A binder for this site on the plant 18 kDa Sin3-associated polypeptide has to handle charged and nonpolar chemistry side by side. A helix carries acidic residues among aliphatic ones, a strand offers backbone hydrogen-bonding groups and a tyrosine ring, and loops add more charges, a proline and a tryptophan. Covering nonpolar surface is generally favorable, but taking water away from a charge is costly unless it gains a partner.

Target sequence: MAEGQRRPGRQMPPPGRGPPPPPPAKPAAPRLEPVDREKTCPLLLRVFTKVGGHHSDEDFAVRGKEPKDEVQIYTWMDATLRELTDLVKEVAPEARRRDAILSFAFVYPDKRGRFVVREVGRTFSYPNGRRPDSGSKALGDLSFQIGDYLDVAILTQ

Starting nanobody (VHH): EVQLVESGGGLVQPGGSLRLSCAASGFTIRNALMAWFRQAPGKEREGVSGIFSLAGETYYADSVKGRFTISSDNAKNTVYLQMNSLRPEDTAVYYCARSSRILPGYIRERLFDYWGKGTLVTVSS

Structure prediction before any mutation:
Amino acid sequence: MAEGQRRPGRQMPPPGRGPPPPPPAKPAAPRLEPVDREKTCPLLLRVFTKVGGHHSDEDFAVRGKEPKDEVQIYTWMDATLRELTDLVKEVAPEARRRDAILSFAFVYPDKRGRFVVREVGRTFSYPNGRRPDSGSKALGDLSFQIGDYLDVAILTQ
Amino acid sequence: EVQLVESGGGLVQPGGSLRLSCAASGFTIRNALMAWFRQAPGKEREGVSGIFSLAGETYYADSVKGRFTISSDNAKNTVYLQMNSLRPEDTAVYYCARSSRILPGYIRERLFDYWGKGTLVTVSS
């Protein structure tokens, strides 16, 4: 499974994604092709949750020592943060509070090969139409790449 | 169009066995979380067993562990439920269901979006 790593020379960082989150796509949101979920193999999304804030970069620094509060979700690139919010609420009671806000971050290696936690959006656990959230944004809209982890901060006041 | 067609229900004596089948069309079962639910008269519909073939994972309600076995034949796009050591309390309409919201190990009715019409299993002396 991990047979695909090329051996760069010594001292080279592991291959990683370097670009920052895409710029706001307000006028020209990339046209995410609709996924034919009936014919497309779902991807594994490793989801880590934490009440009160995101896990730190250091929490992901060592492969195999990721945080213990992992939930596995299989989904597609067109999954929105609203859909993911609803799934997190199935497994994390704290996310079902009426005042809960879920902050979504991608976890991936930067250009230096260090894992980083980068927020990409927030949703209200119970949205209302007066205040927008990131719920309509899909993983593909947010430049998710297969192999990224999802860190979800459950913010409650 | 997604369709799920259950078969194999019937009348059986306590201690007997039945094998339920769920023929699926309109999607590939390998890529979906498939499950059996059942509803006894006067009761809420409950999850019985689930299979996520892509990950090779199966799930069972405590009440059926050791007696029921879920399996799939991906070439036939069909899910099976082998029910052994049947008891009167297993009497129910059994439904095949598919989830497009895949949380492995969470066989909860609201996560399932397509349902068959059900097949009746009656266990009585």

Numbering runs sequentially along each chain and follows no antibody scheme. In the starting model, the binder's CDR1 meets a target loop, CDR2 spans that loop and the strand, and CDR3 reaches across the strand and helix. Each step makes one substitution in the best design so far. All structures and binding effects here are computed, and only experiments could confirm them.

## Step 1: binder position 104

Valine in place of Pro104, in CDR3, is predicted to leave binding about the same. Proline rests against target Tyr74. Valine keeps that contact and, having the backbone NH that proline lacks, adds a main-chain hydrogen bond to target Gln72. Other contacts come and go, with binder Arg108 losing its salt bridge to target Glu90, so gains and losses may cancel. Proline stays.

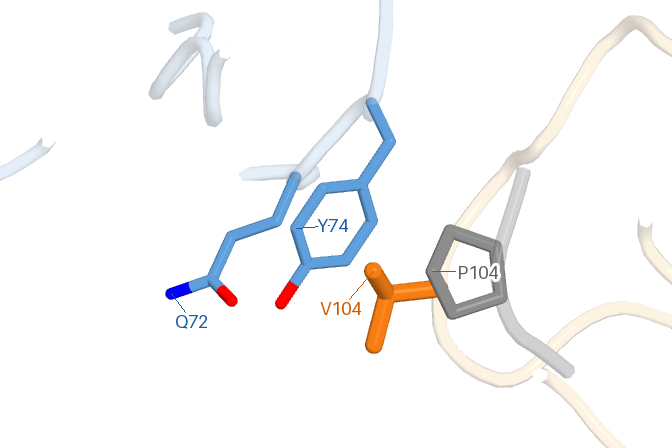
Valine (orange) in place of Pro104 (gray), with target Gln72 and Tyr74 in blue. Throughout, dashed lines are the polar contacts of just the one model drawn; a bond that most other predictions lack is treated as absent in the text.

## Step 2: binder position 27

With arginine in place of Phe27, in CDR1, the predicted effect is neutral. Both side chains lie against target Glu38, and arginine forms no salt bridge there despite its opposite charge. CDR1 picks up hydrogen bonds to target Arg37 and Glu38, while a contact with target Pro42 and the binder's Arg108 salt bridge disappear. Phenylalanine is retained.

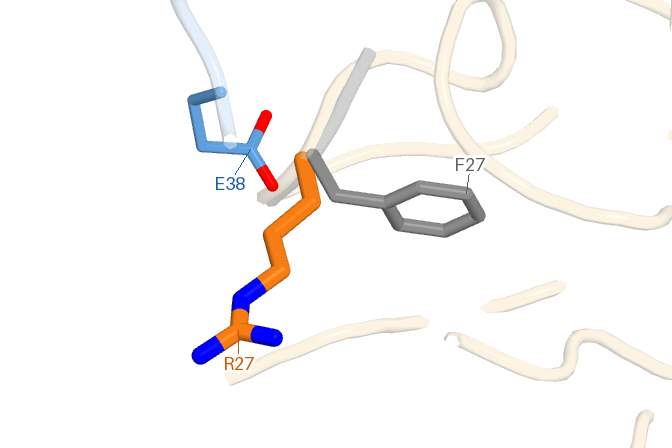
Arginine in place of Phe27 beside target Glu38, with the old binder overlaid on the new pose.

## Step 3: binder position 103

Histidine in place of Leu103 is predicted to diminish binding sharply. This CDR3 leucine sits between the target's strand and helix, touching Ile73, Leu87, Glu90 and Val91. A polar ring probably suits those largely aliphatic surroundings poorly, although the variant cannot be placed reliably enough to read its contacts. The substitution is dropped.

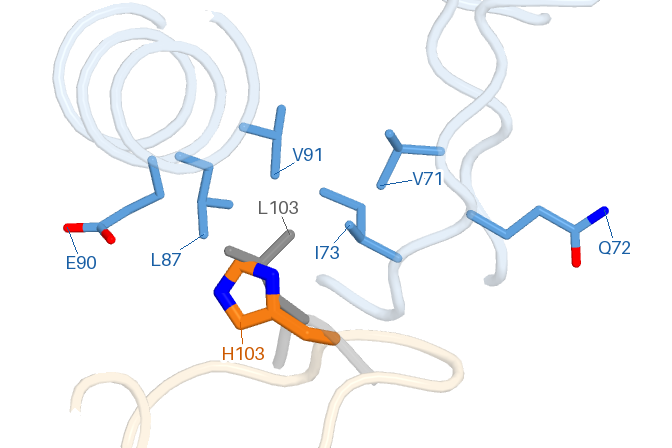
Histidine in place of Leu103, with target Ile73, Leu87, Glu90 and Val91.

## Step 4: binder position 27

Tyrosine in place of Phe27 makes no appreciable difference to predicted binding. The ring still leans on target Glu38, and new CDR1 hydrogen bonds to target Arg37 and Glu38 bring no evident benefit. Together with the arginine result, this suggests that several large side chains serve equally well here. The starting design remains the best design so far.

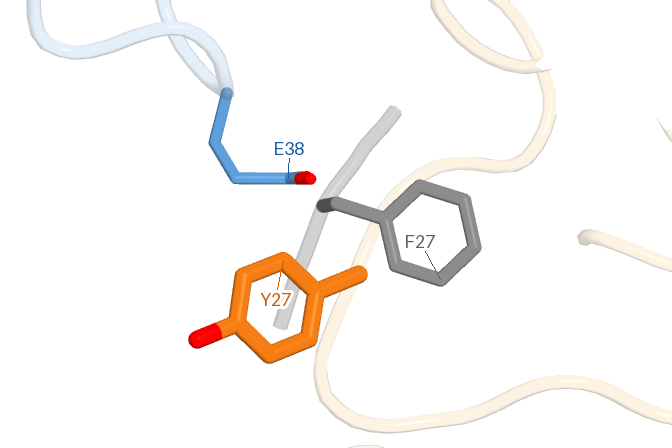
Tyrosine in place of Phe27, next to target Glu38.

## Step 5: binder position 108

For glutamate in place of Arg108, in CDR3, the predicted effect is negative. Arginine forms a salt bridge with target Glu90 and a hydrogen bond to its backbone, whereas glutamate makes no lasting contact with the target. Losing those interactions and bringing a negative charge toward an acidic helix are the likely costs, so arginine stays.

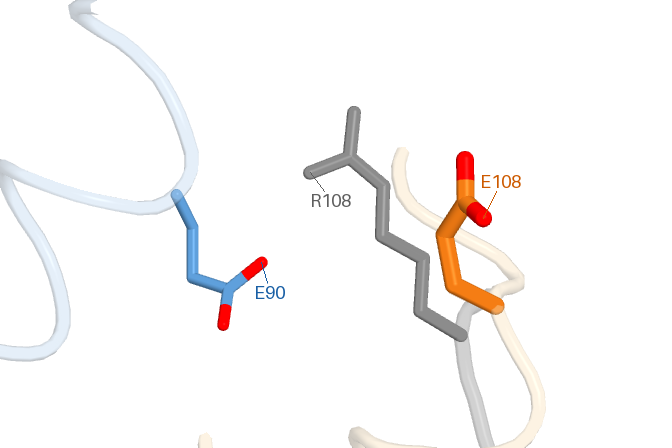
Glutamate in place of Arg108, with target Glu90.

## Step 6: binder position 111

Glycine in place of Leu111 is predicted to diminish binding greatly. Leucine presses against target Glu90. Glycine has no side chain to do so, and the salt bridge from binder Arg108 also goes, which new contacts in CDR1 and CDR2 fail to offset. Leucine may help brace CDR3 against the helix, and it is kept.

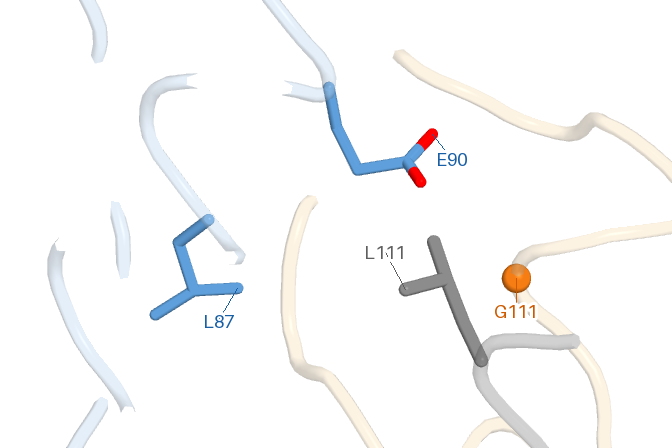
Glycine in place of Leu111, with target Leu87 and Glu90.

## Step 7: binder position 52

Tryptophan in place of Phe52, in CDR2, has a negative predicted effect. The larger ring keeps phenylalanine's contact with target Tyr74 and also reaches target Pro42, so the contacts alone do not explain the loss. The extra bulk may fit awkwardly. Phenylalanine remains.

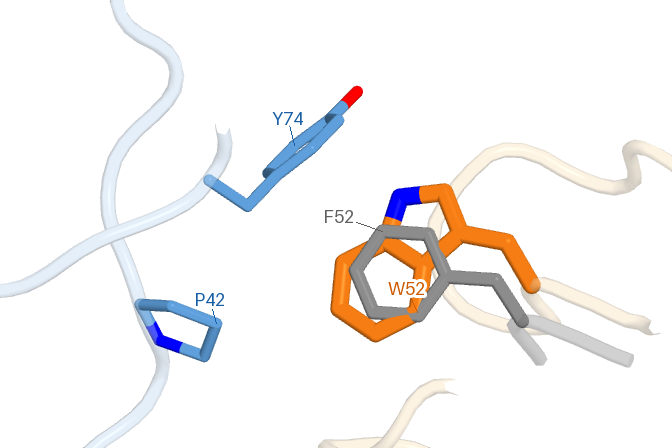
Tryptophan in place of Phe52, beside target Pro42 and Tyr74.

## Step 8: binder position 100

Asparagine in place of Ser100 is predicted to boost binding. The short CDR3 serine only grazes target Arg37 and Trp76, while asparagine settles against Trp76. No new hydrogen bond appears, so the benefit probably comes from reaching far enough to cover part of the tryptophan. This becomes the best design so far.

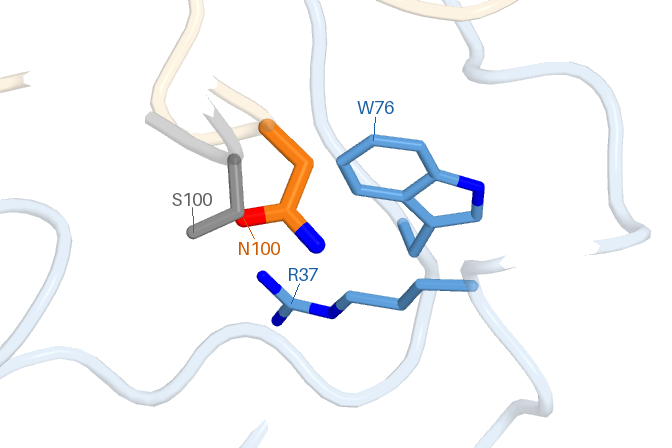
Asparagine in place of Ser100, with target Arg37 and Trp76.

## Step 9: binder position 111

The predicted effect of valine in place of Leu111 is strongly negative. Valine still touches target Glu90, as leucine does, leaving no obvious explanation in the contacts. It is shorter and branches closer to the backbone, so it may support the loop's shape less well despite being hydrophobic. It is not carried forward.

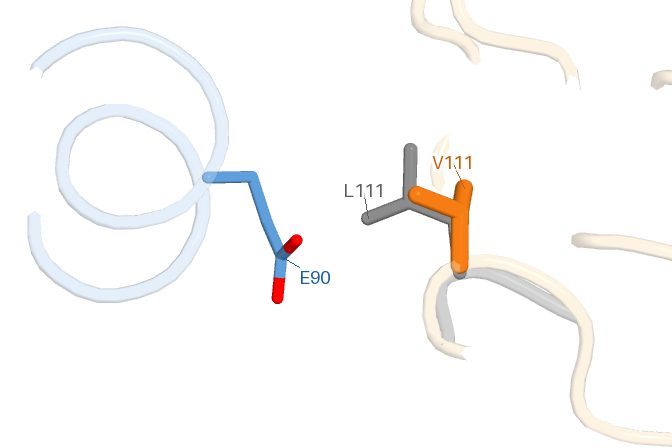
Valine in place of Leu111 near target Glu90, with the old binder superimposed on the new pose.

## Step 10: binder position 111

Proline in place of Leu111 is predicted to diminish binding severely. Where the leucine design has a defined contact with target Glu90, this variant has no dependable bound arrangement. Proline restricts the backbone and removes its NH, which could distort CDR3. The glycine, valine and proline results all fit a need for leucine's reach and backbone preferences, and leucine stays.

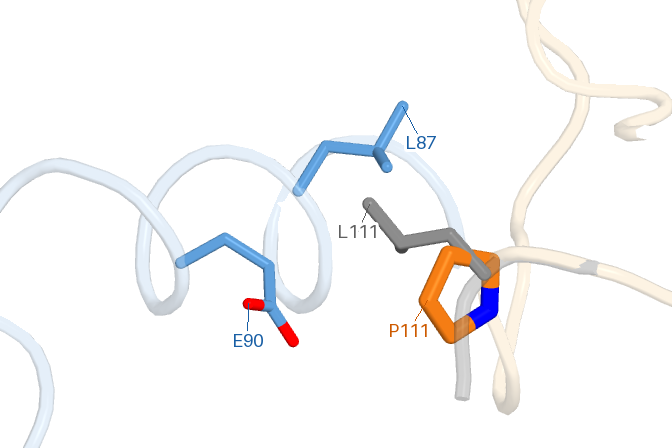
Proline in place of Leu111, with target Leu87 and Glu90 and the variant overlaid on the earlier design's pose.

## Step 11: binder position 103

Phenylalanine in place of Leu103 has a large negative predicted effect. The ring touches all of leucine's partners plus target Val71, and binder Glu57 gains a hydrogen bond to target Tyr74. However, CDR1 loses contacts with target Glu38 and Pro42, as if fitting the ring shifts the binder. Since histidine also fares badly, shape seems to matter here beyond hydrophobicity. Leucine is retained.

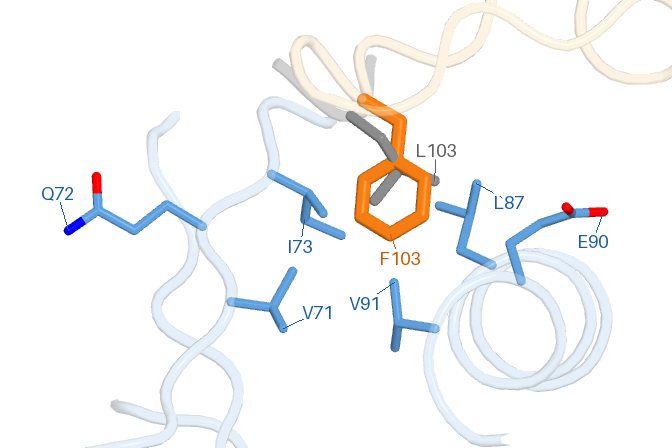
Phenylalanine in place of Leu103, among target Val71, Ile73, Leu87, Glu90 and Val91.

## Step 12: binder position 55

Tyrosine in place of Ala55, in CDR2, is predicted to diminish binding. Alanine only brushes target Tyr74 and tyrosine makes fuller contact, which does not account for the decline. Accommodating a large ring may cost more than the contact returns. Alanine stays.

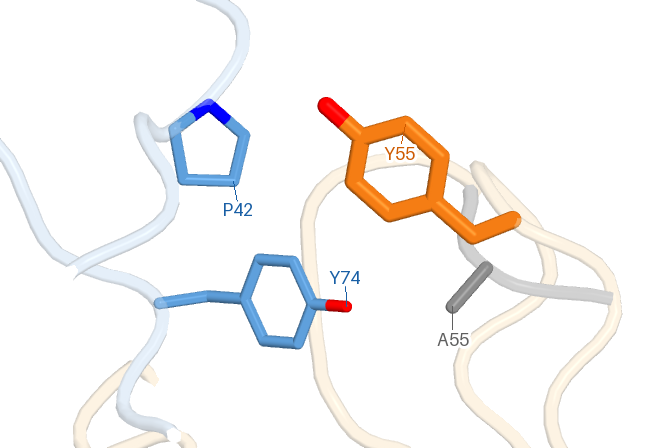
Tyrosine in place of Ala55, with target Pro42 and Tyr74.

## Step 13: binder position 31

With tyrosine in place of Asn31, in CDR1, the predicted effect is positive. Going into this step, asparagine touches target Cys41 and Pro42. Tyrosine keeps both and extends along target Lys39 and Thr40, so its broad ring plausibly helps by covering more of this loop. It joins Asn100 in the best design so far.

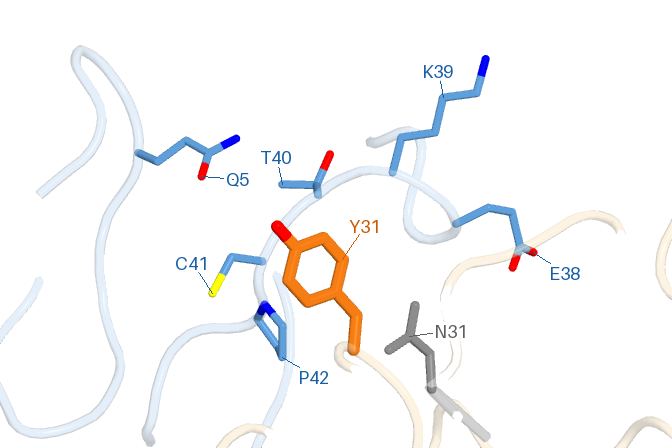
Tyrosine in place of Asn31, alongside target Lys39, Thr40, Cys41 and Pro42.

## Step 14: binder position 102

Tyrosine in place of Ile102, in CDR3, is predicted to diminish binding steeply. Isoleucine nestles against target Tyr74 and Trp76 while its backbone hydrogen-bonds to that of Tyr74. Tyrosine preserves the Tyr74 interactions but loses Trp76, and neighboring binder Arg101 loses a salt bridge to target Asp86. The long, flat side chain probably disturbs this stretch of the loop, and it is discarded.

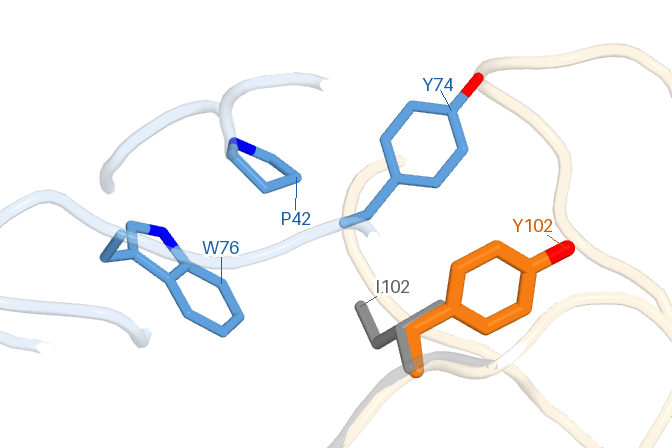
Tyrosine in place of Ile102, with target Pro42, Tyr74 and Trp76.

## Step 15: binder position 52

The predicted effect is negative for threonine in place of Phe52. The smaller residue cannot maintain phenylalanine's contact with target Tyr74, and binder Ala55 meeting that tyrosine does not make up for it. With tryptophan also unfavorable, phenylalanine appears well matched to the available space, and it is kept.

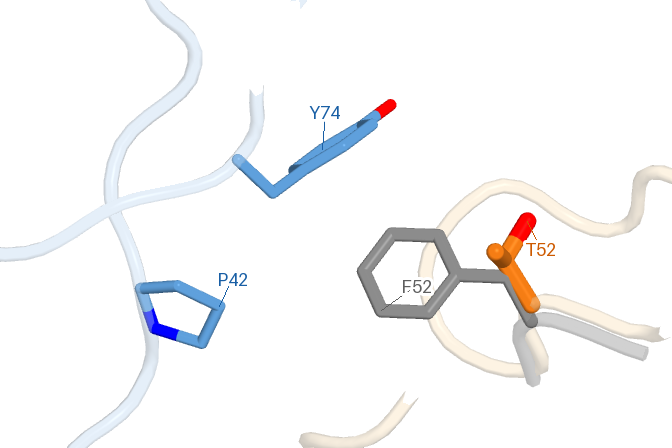
Threonine in place of Phe52, with target Pro42 and Tyr74.

## Step 16: binder position 28

Alanine in place of Thr28 leaves predicted binding essentially unchanged. Either residue makes only glancing contact with target Glu38, suggesting that this CDR1 side chain contributes little. The best design so far keeps threonine.

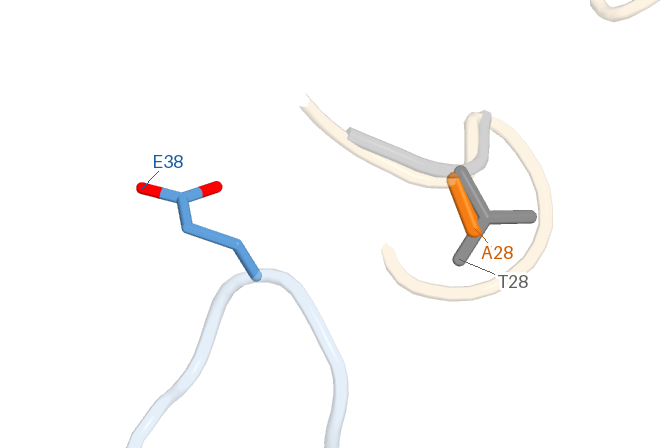
Alanine in place of Thr28, near target Glu38.

## Step 17: binder position 54

Aspartate in place of Leu54, in CDR2, is predicted to diminish binding. Leucine covers target Cys41 and Pro42, which aspartate scarcely reaches. Other CDR2 residues gain contacts, but binder Phe27 parts from target Glu38 and binder Asn100 from target Trp76. A short, charged side chain is probably a poor match for this nonpolar patch, so leucine remains.

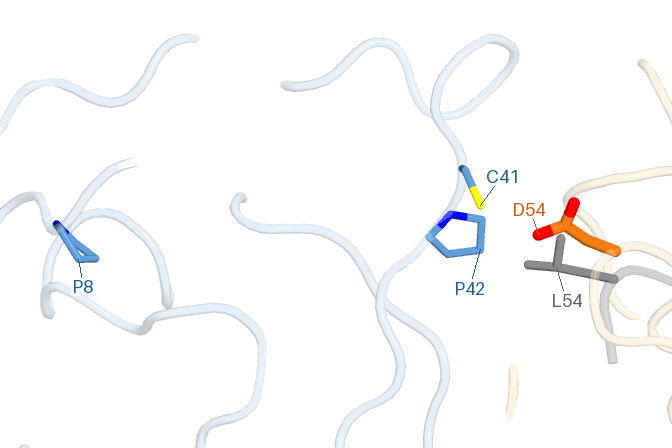
Aspartate in place of Leu54, with target Cys41 and Pro42.

## Step 18: binder position 100

Leucine in place of Asn100 is predicted to boost binding. Both residues lie against target Trp76, so the difference probably lies in the quality of that contact: leucine offers the indole a hydrocarbon surface and has no amide to strip of water. The series from serine to asparagine to leucine suggests that reach helps and nonpolar character helps further. Leucine is adopted.

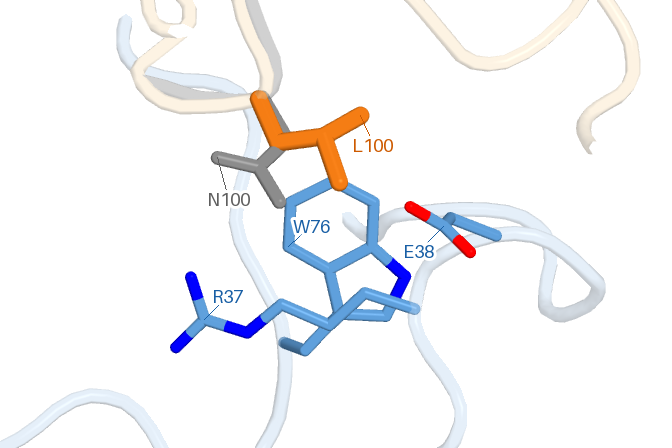
Leucine in place of Asn100, with target Arg37, Glu38 and Trp76.

## What this target wants

The best design overall has tyrosine in place of Asn31 and leucine in place of Ser100. It is predicted to bind far better than the starting nanobody, and its interface is modelled with confidence.

Final sequence: EVQLVESGGGLVQPGGSLRLSCAASGFTIRYALMAWFRQAPGKEREGVSGIFSLAGETYYADSVKGRFTISSDNAKNTVYLQMNSLRPEDTAVYYCARSLRILPGYIRERLFDYWGKGTLVTVSS

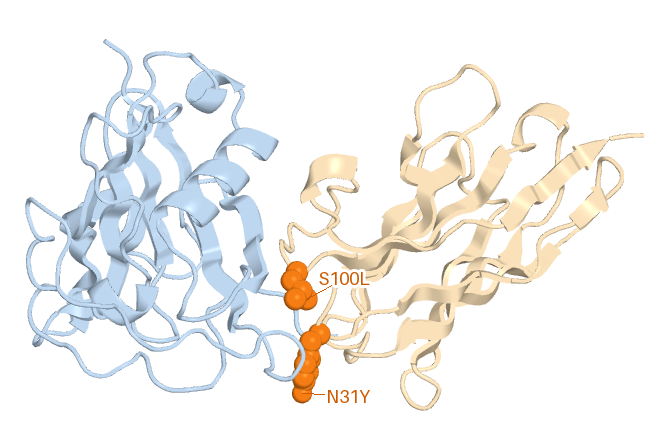
The final complex, with the target pale blue, the binder pale orange and the side chains that differ from the start as orange spheres.

The predictions favor an aliphatic CDR3 core. Binder Leu100 covers target Trp76, binder Ile102 meets target Tyr74 and Trp76 while pairing with the strand's backbone, and binder Leu103 fits between strand and helix. Binder Leu111, against target Glu90, tolerates none of the replacements tried.

Around that core, the favored design answers acids with arginines. Binder Arg98 pairs with target Glu38, binder Arg101 with target Asp86, and binder Arg108 and Arg110 with target Glu90, though only Arg108 is tested directly. In the other binder loops, the predictions favor a broad tyrosine at 31 and a nonpolar leucine at 54 over target Cys41 and Pro42, plus phenylalanine at 52 against target Tyr74. Binder positions 27, 28 and 104 accept the substitutions tried without predicted gain.

On the binder, the predictions argue against rings at 102 and 103, shorter or backbone-altering residues at 111, negative charge at 54 and 108, a bulky ring at 55, and a larger or much smaller side chain at 52. Added contact alone is a poor guide: the predicted gains come where a side chain covers target Trp76 or the target loop from Lys39 to Pro42 while the rest of the interface stays in place.